The target was a bacterial damage-inducible protein.

Target sequence: MLIPSYTKQFAKDLKKMLKRGKSDEKIKRVIRKLINKERLEARYKNHRLLGNYKNRRECHIEPDWLLIYKIMENEIIFERTGTHSDLFE

Starting nanobody, numbered sequentially along its chain: QVQLVESGGGMVQPGGSLRLSCAASGFTFNDYVMSWVRRAPGKGPEWVSSILPGSRLILYADSVKGRFTISRDNAKNTLYLQMNSLKPEDTALYYCAKINDGQILLSADWGQGTQVTVSS

Predicted complex (target, then binder):
Amino acid sequence: MLIPSYTKQFAKDLKKMLKRGKSDEKIKRVIRKLINKERLEARYKNHRLLGNYKNRRECHIEPDWLLIYKIMENEIIFERTGTHSDLFE
Amino acid sequence: QVQLVESGGGMVQPGGSLRLSCAASGFTFNDYVMSWVRRAPGKGPEWVSSILPGSRLILYADSVKGRFTISRDNAKNTLYLQMNSLKPEDTALYYCAKINDGQILLSADWGQGTQVTVSS
Repeated sequence: MLIPSYTKQFAKDLKKMLKRGKSDEKIKRVIRKLINKERLEARYKNHRLLGNYKNRRECHIEPDWLLIYKIMENEIIFERTGTHSDLFE
Repeated sequence: QVQLVESGGGMVQPGGSLRLSCAASGFTFNDYVMSWVRRAPGKGPEWVSSILPGSRLILYADSVKGRFTISRDNAKNTLYLQMNSLKPEDTALYYCAKINDGQILLSADWGQGTQVTVSS
């Protein structure tokens, strides 16, 4: 089990997504799987990021709802969440 | 200065209940994710629960889900952990933790802990 932490920006990002009507249960399920080191199914499109997000990973809670996180030893840091537009534009 | 003071620990029998409190000062409590972490004898730190600002997301370790309830009172700068259906494996020193932005939990600000002992 990874020890989780969450950035201030993640909390702000999440507030925005919940105000848009996104389901907190969907993101909770993905976060639980990541904390427990469970394999993510292919639909989550989990992959490593490059460039300014070096050493981060991305997965899709929904096709246009992303979760960006970083794993360090026994810890996981949830850094960002949002649409592709929110995070990359 | 950040200060976190845990209280409410004690000895209980299996199946019992306890309510832990964490009084926070020295920072804007409402802006931070707060977490409970426990350390059992001979084990490293184990994450128990987190609550995001505004209680927008609440998460539990699988080992405590359905038995423990985290909450916060932003007006009183206080974090709570209601522990029901306690088991011997819940015996640990329980810490309140404030996560500094961009930091891992082990580098967080921690209190001194409150001891919970579940024993027949």

All structures and binding outcomes here were predicted in silico, and none was measured.

## Round 1: I58->W

Modeling suggested that, upon I58->W in CDR2, the binder lost affinity for the target. Isoleucine had only grazed target K28, and tryptophan did no more. The differences lay elsewhere: binder R56 moved away from target K15, and binder D62 lost its salt bridge to target R32. The larger ring may have disturbed the interface while adding nothing of its own. The starting design remained the incumbent.

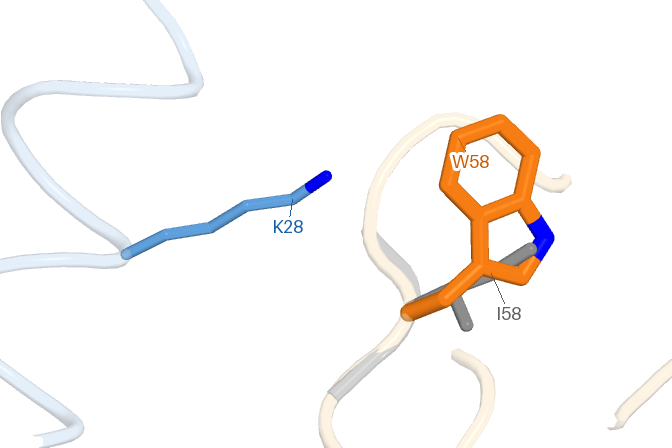
Binder I58->W beside target K28, with the old side chain in gray, the new one in orange and the target in blue. Only one of the repeated predictions is pictured each time, with dashes for its possible hydrogen bonds; the description keeps to bonds found in a majority of the models.

## Round 2: I104->G

Carrying I104->G in CDR3, the binder formed a predicted interaction that roughly matched the incumbent's. Isoleucine had rested against target M72, E75 and I77, whereas glycine merely brushed these residues and target S5. The lost packing was apparently worth little, or was offset by the backbone's new freedom. The substitution was not kept.

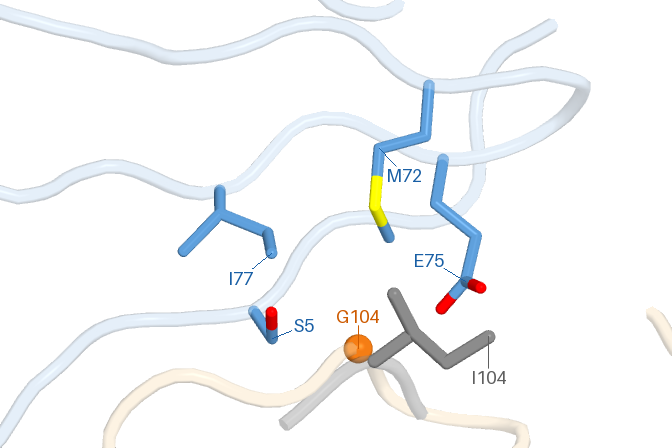
Binder I104->G with target S5, M72, E75 and I77.

## Round 3: R56->P

With R56->P in CDR2, the modeled binder appeared to hold the target about as tightly as before. Arginine had lain against target K15 and L18, bringing its positive charge close to the lysine's. Proline removed that repulsion but touched only L18, and binder L59 lost contact with target K28. The electrostatic relief and the lost packing may have canceled, and the incumbent stood.

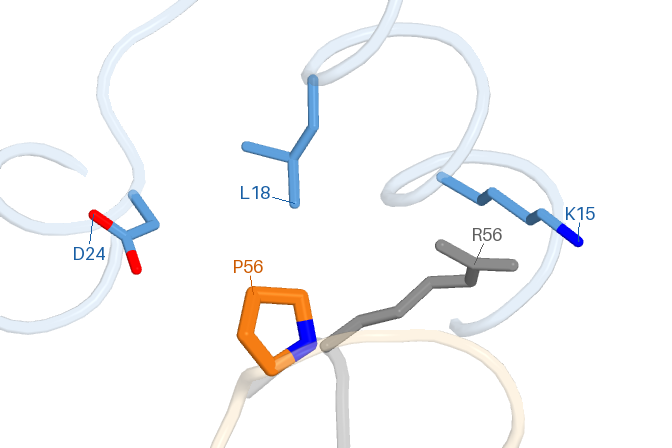
Binder R56->P with target K15, L18 and D24.

## Round 4: L59->I

By prediction, L59->I in CDR2 was a non-event for binding. Leucine had met target Y6, K28 and I31, and its isomer kept the hydrophobic contacts with Y6 and I31. Neither the loss of K28 nor that of the salt bridge from binder D62 to target R32 carried an evident cost, so that bridge alone was unlikely to explain round 1. Leucine was retained.

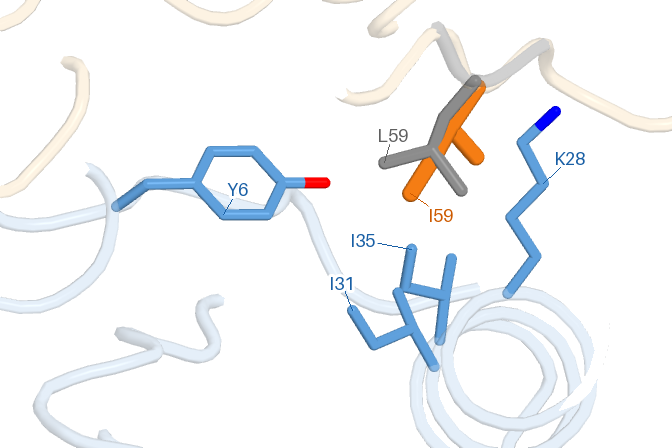
Binder L59->I with target Y6, K28, I31 and I35.

## Round 5: L59->W

L59->W weakened predicted binding. Tryptophan reached the same target residues as leucine, Y6, K28 and I31, but the surrounding CDR2 contacts shifted. Binder L52 came away from target Y6 and F10, while binder S50 gained Y6 and binder L57 gained target L18 and D24. The bulky indole probably forced a less favorable fit on the loop, and it was set aside.

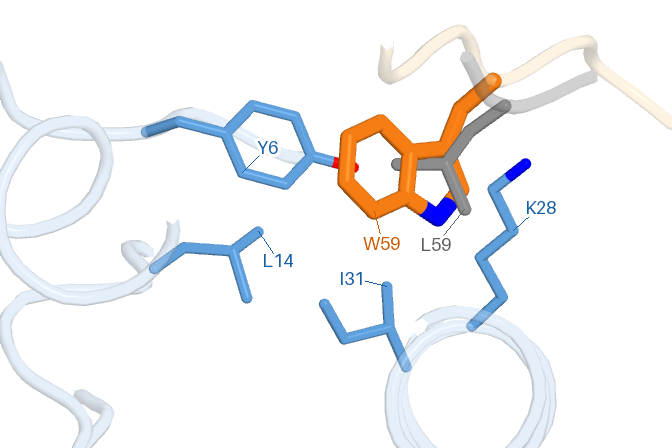
Binder L59->W with target Y6, L14, K28 and I31.

## Round 6: L106->A

In simulations of the complex, the CDR3 variant L106->A was predicted to bind about as favorably as the incumbent. Leucine had made a backbone hydrogen bond to target E75, which alanine scarcely reached. Binder P45, in the framework, gained a contact with target I3 that may have compensated. The incumbent was unchanged.

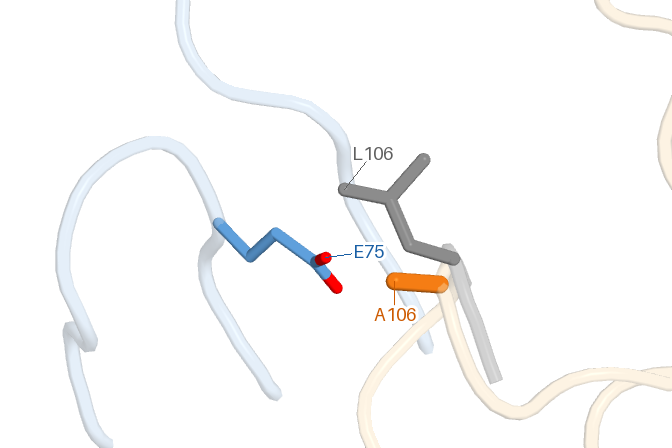
Binder L106->A beside target E75.

## Round 7: L59->K

Modeling suggested that, upon L59->K, the binder suffered a large loss of affinity. Leucine had been lodged against target Y6, K28 and I31, but the lysine variant could not be placed reliably on the target, leaving its contacts unknown. A plausible cause was the cost of burying a charge on a largely hydrophobic patch, made worse by the positive K28 nearby. The substitution was rejected.

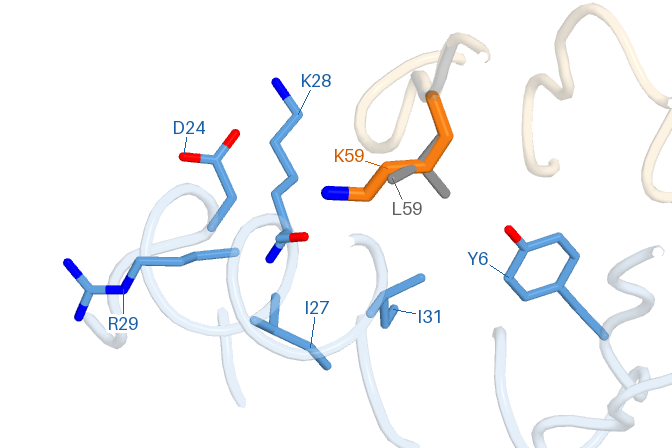
Binder L59->K laid onto the earlier design's pose, with target Y6, D24, I27, K28, R29 and I31.

## Round 8: Y32->W

Carrying Y32->W in CDR1, the binder formed a computed interaction on a par with the incumbent's. Either aromatic ring lay against target K8, whose long aliphatic stem suits a flat partner. Binder P45 and D101 picked up target I3 and T7, respectively, while binder Q103 and L106 lost their backbone hydrogen bonds to target S5 and E75. Binder D62 also approached the like charge of target E38. With no net benefit, tyrosine stayed.

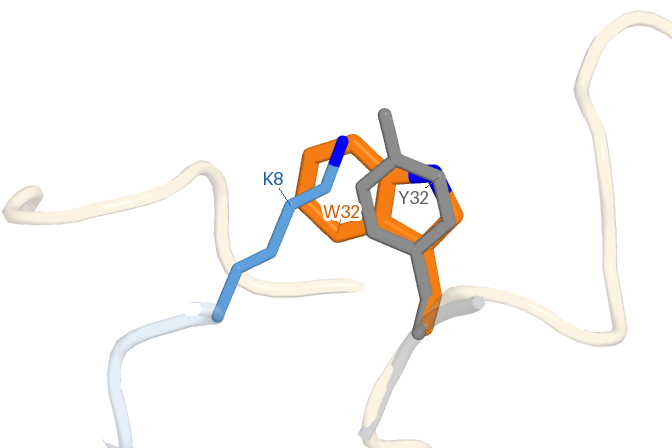
Binder Y32->W beside target K8.

## Round 9: L57->W

With L57->W in CDR2, the binder appeared in the model to bind about as tightly as the incumbent. Tryptophan kept leucine's contacts with target L14 and K28 and added Y6 and I31, and binder I58 gained a backbone hydrogen bond to K28. However, binder P53 and R56 parted from target A11 and K15. The loop seemed to have traded one set of contacts for another, and the substitution was not carried forward.

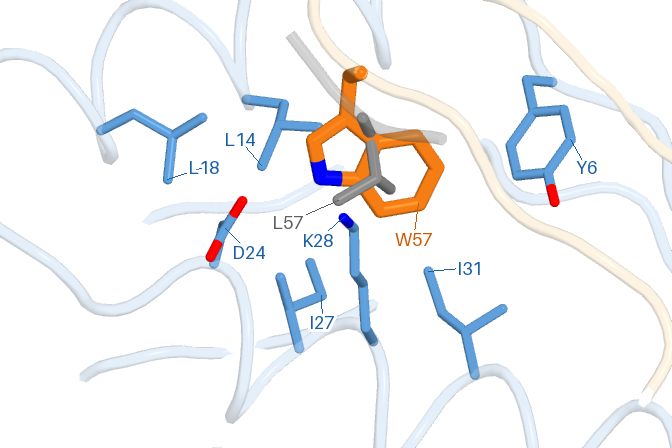
Binder L57->W among target residues including Y6, L14, K28 and I31.

## Round 10: R56->V

As computed, R56->V was a gain for binding. Valine gave up arginine's contact with target L18 but still leaned on target K15, now without a like charge beside it. Proline had also removed the charge, yet had lost K15 and brought no benefit. The advantage therefore probably came from ending the repulsion while preserving contact with the lysine. This variant became the incumbent.

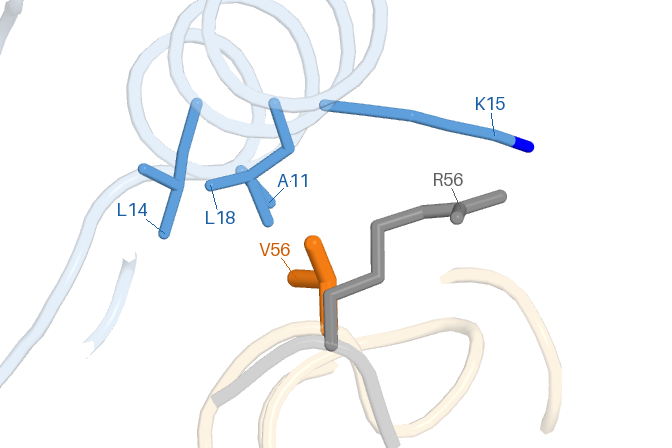
Binder R56->V with target A11, L14, K15 and L18.

## Round 11: L106->V

L106->V weakened modeled binding. In the new incumbent, leucine sat against target E75; valine hardly reached it, and binder I104 lost target I77. Shortening alone was a poor explanation, since alanine had been tolerated in the earlier background. Valine's branching next to the backbone may instead have distorted this part of CDR3. Leucine was kept.

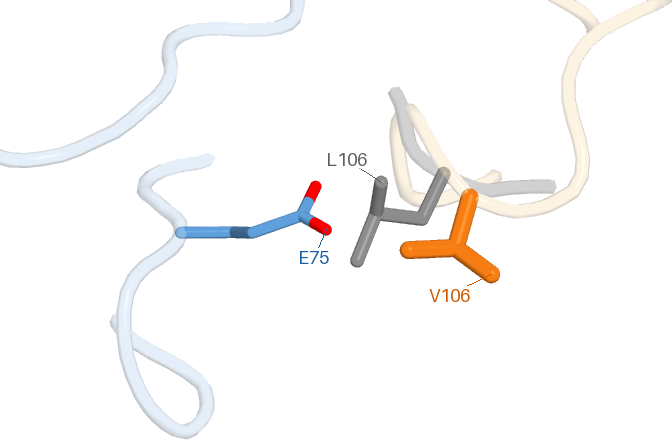
Binder L106->V beside target E75.

## Round 12: L59->D

In simulations of the complex, the L59->D variant was predicted to bind less favorably than the incumbent. Aspartate formed a salt bridge with target R32 but surrendered leucine's packing against target Y6, K28 and I31. Binder W47 also lost target I35, binder L57 exchanged K28 for Y6, and binder K65 drew near the like charge of R32. One ion pair apparently could not replace the hydrophobic contacts, and the substitution was discarded.

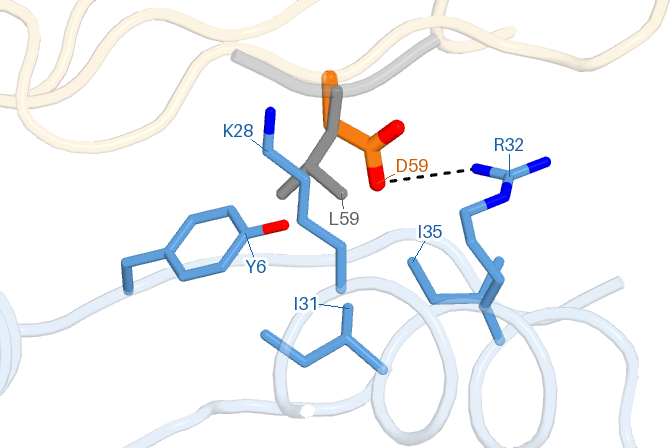
Binder L59->D with target Y6, K28, I31, R32 and I35.

## Round 13: L57->F

Modeling indicated that, upon L57->F, the binder lost affinity. Phenylalanine preserved the contacts with target L14 and K28 and added I31. Meanwhile, binder L59 lost target Y6, binder W47 lost target M1, and binder K65 approached the positive target R32. Because the larger tryptophan had been tolerated earlier, these indirect changes were a likelier cause than size alone. The incumbent kept its leucine.

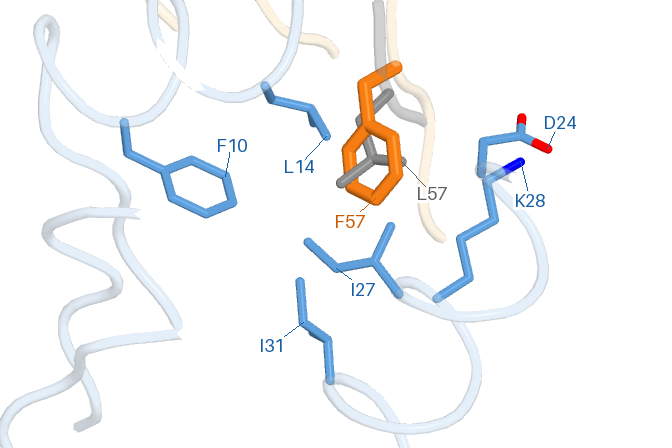
Binder L57->F among target residues including F10, L14, K28 and I31.

## Round 14: V33->S

Carrying V33->S in CDR1, the binder formed a predicted interaction stronger than the incumbent's. Valine had pressed against target Y6, which serine only skimmed. In exchange, binder S50 settled against Y6 and binder D101 reached target T7. The smaller, polar side chain may have let the neighboring loops seat more closely. The new incumbent carried both R56->V and V33->S.

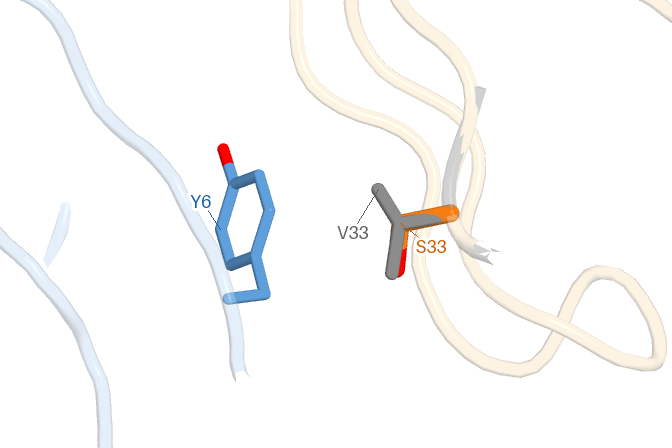
Binder V33->S beside target Y6.

## Round 15: V56->Y

With V56->Y, the modeled binder appeared to hold the target less tightly. Valine had by now been touching both target L14 and K15; tyrosine kept K15 and hydrogen-bonded to it, but lost L14. The framework gained contacts with target M1 and I3, while CDR3 lost a backbone hydrogen bond to target S5 and packing against target E75 and I77. The large ring may have tilted the binder at CDR3's expense. Valine remained.

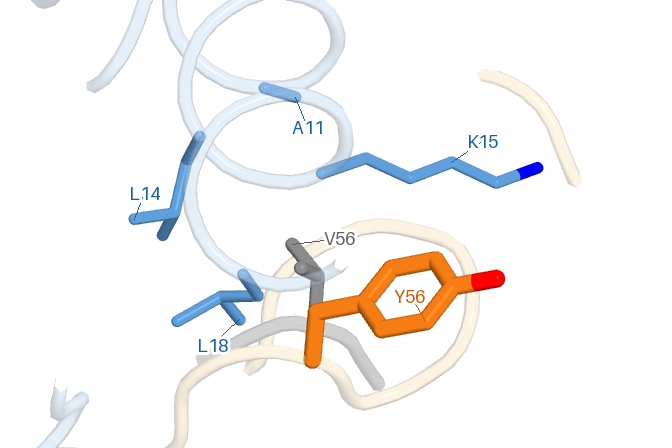
Binder V56->Y with target A11, L14, K15 and L18.

## Round 16: I104->P

By prediction, I104->P was a gain for binding. Proline kept isoleucine's contacts with target M72 and E75 but not I77. Binder L57 gained target F10, while binder L59, I99 and D101 lost target K28, S5 and T7, respectively. These contacts did not readily explain the improvement. Since flexible glycine had been neutral here, proline may have helped by holding CDR3 in a suitable conformation. The substitution joined the incumbent.

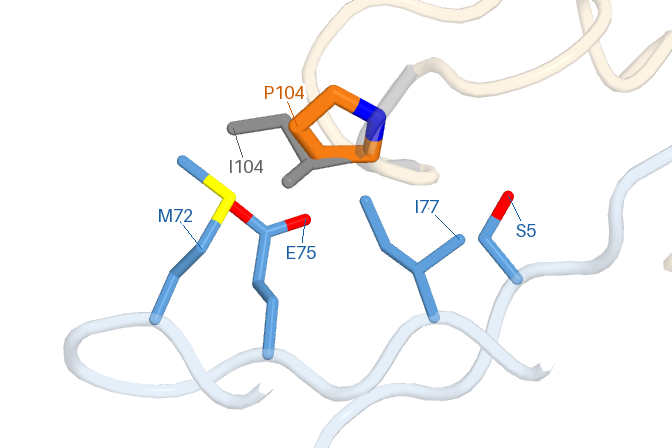
Binder I104->P with target S5, M72, E75 and I77.

## Round 17: L59->M

L59->M had no appreciable effect on computed binding. Leucine had contacted target Y6 and I31, whereas methionine lay along target K28, I31 and R32. Binder L57 shifted from target F10 to Y6, and binder S50 lost both its hydrogen bond and its packing with Y6. A flexible hydrophobic chain seemed acceptable here but offered no advantage, so the incumbent stood.

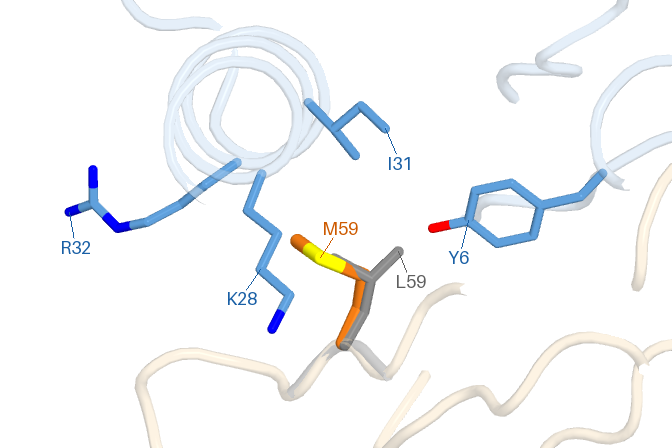
Binder L59->M with target Y6, K28, I31 and R32.

## What the predictions favored

The best design combined V33->S, R56->V and I104->P, and was predicted to bind far better than the starting nanobody, with a confidently modeled interface.

Final sequence: QVQLVESGGGMVQPGGSLRLSCAASGFTFNDYSMSWVRRAPGKGPEWVSSILPGSVLILYADSVKGRFTISRDNAKNTLYLQMNSLKPEDTALYYCAKINDGQPLLSADWGQGTQVTVSS

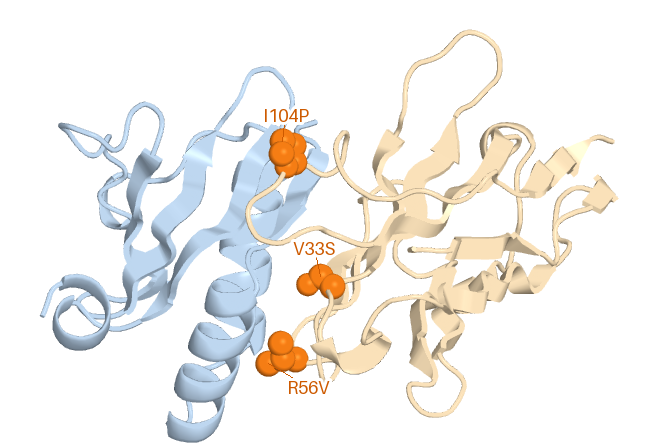
The whole final complex, with the target in pale blue, the binder in pale orange and the substituted side chains S33, V56 and P104 as orange spheres.

The predictions favored a hydrophobic CDR2 laid across target Y6 and the adjoining helices. Binder L52, P53, V56, L57 and L59 together covered target Y6, F10, A11, L14, K15, K28 and I31, and binder S50 hydrogen-bonded to Y6. Around this center, binder W47 covered target M1, P4 and I35, binder D62 paired with target R32 and N36, and binder Y32 and D101 held target K8. CDR3 added backbone hydrogen bonds from Q103 to target S5 and from L105 and L106 to target E75. Many of these positions were never varied, so their roles rested on the modeled structure alone.

Among the binder positions tested, 59 called for a medium-sized hydrophobic side chain: leucine, isoleucine and methionine all served, whereas tryptophan, aspartate and especially lysine lowered predicted affinity. Position 56 did best with compact, uncharged valine beside target K15, position 33 with a small serine beside target Y6, and position 104 with proline. Leucine was sufficient at 57 and 106, where phenylalanine and valine, respectively, were disfavored, and either tyrosine or tryptophan suited 32. Overall, the predictions argued against charge on the hydrophobic patch, a positive side chain next to target K15, and added aromatic bulk in CDR2, which never improved modeled binding even when it made new contacts.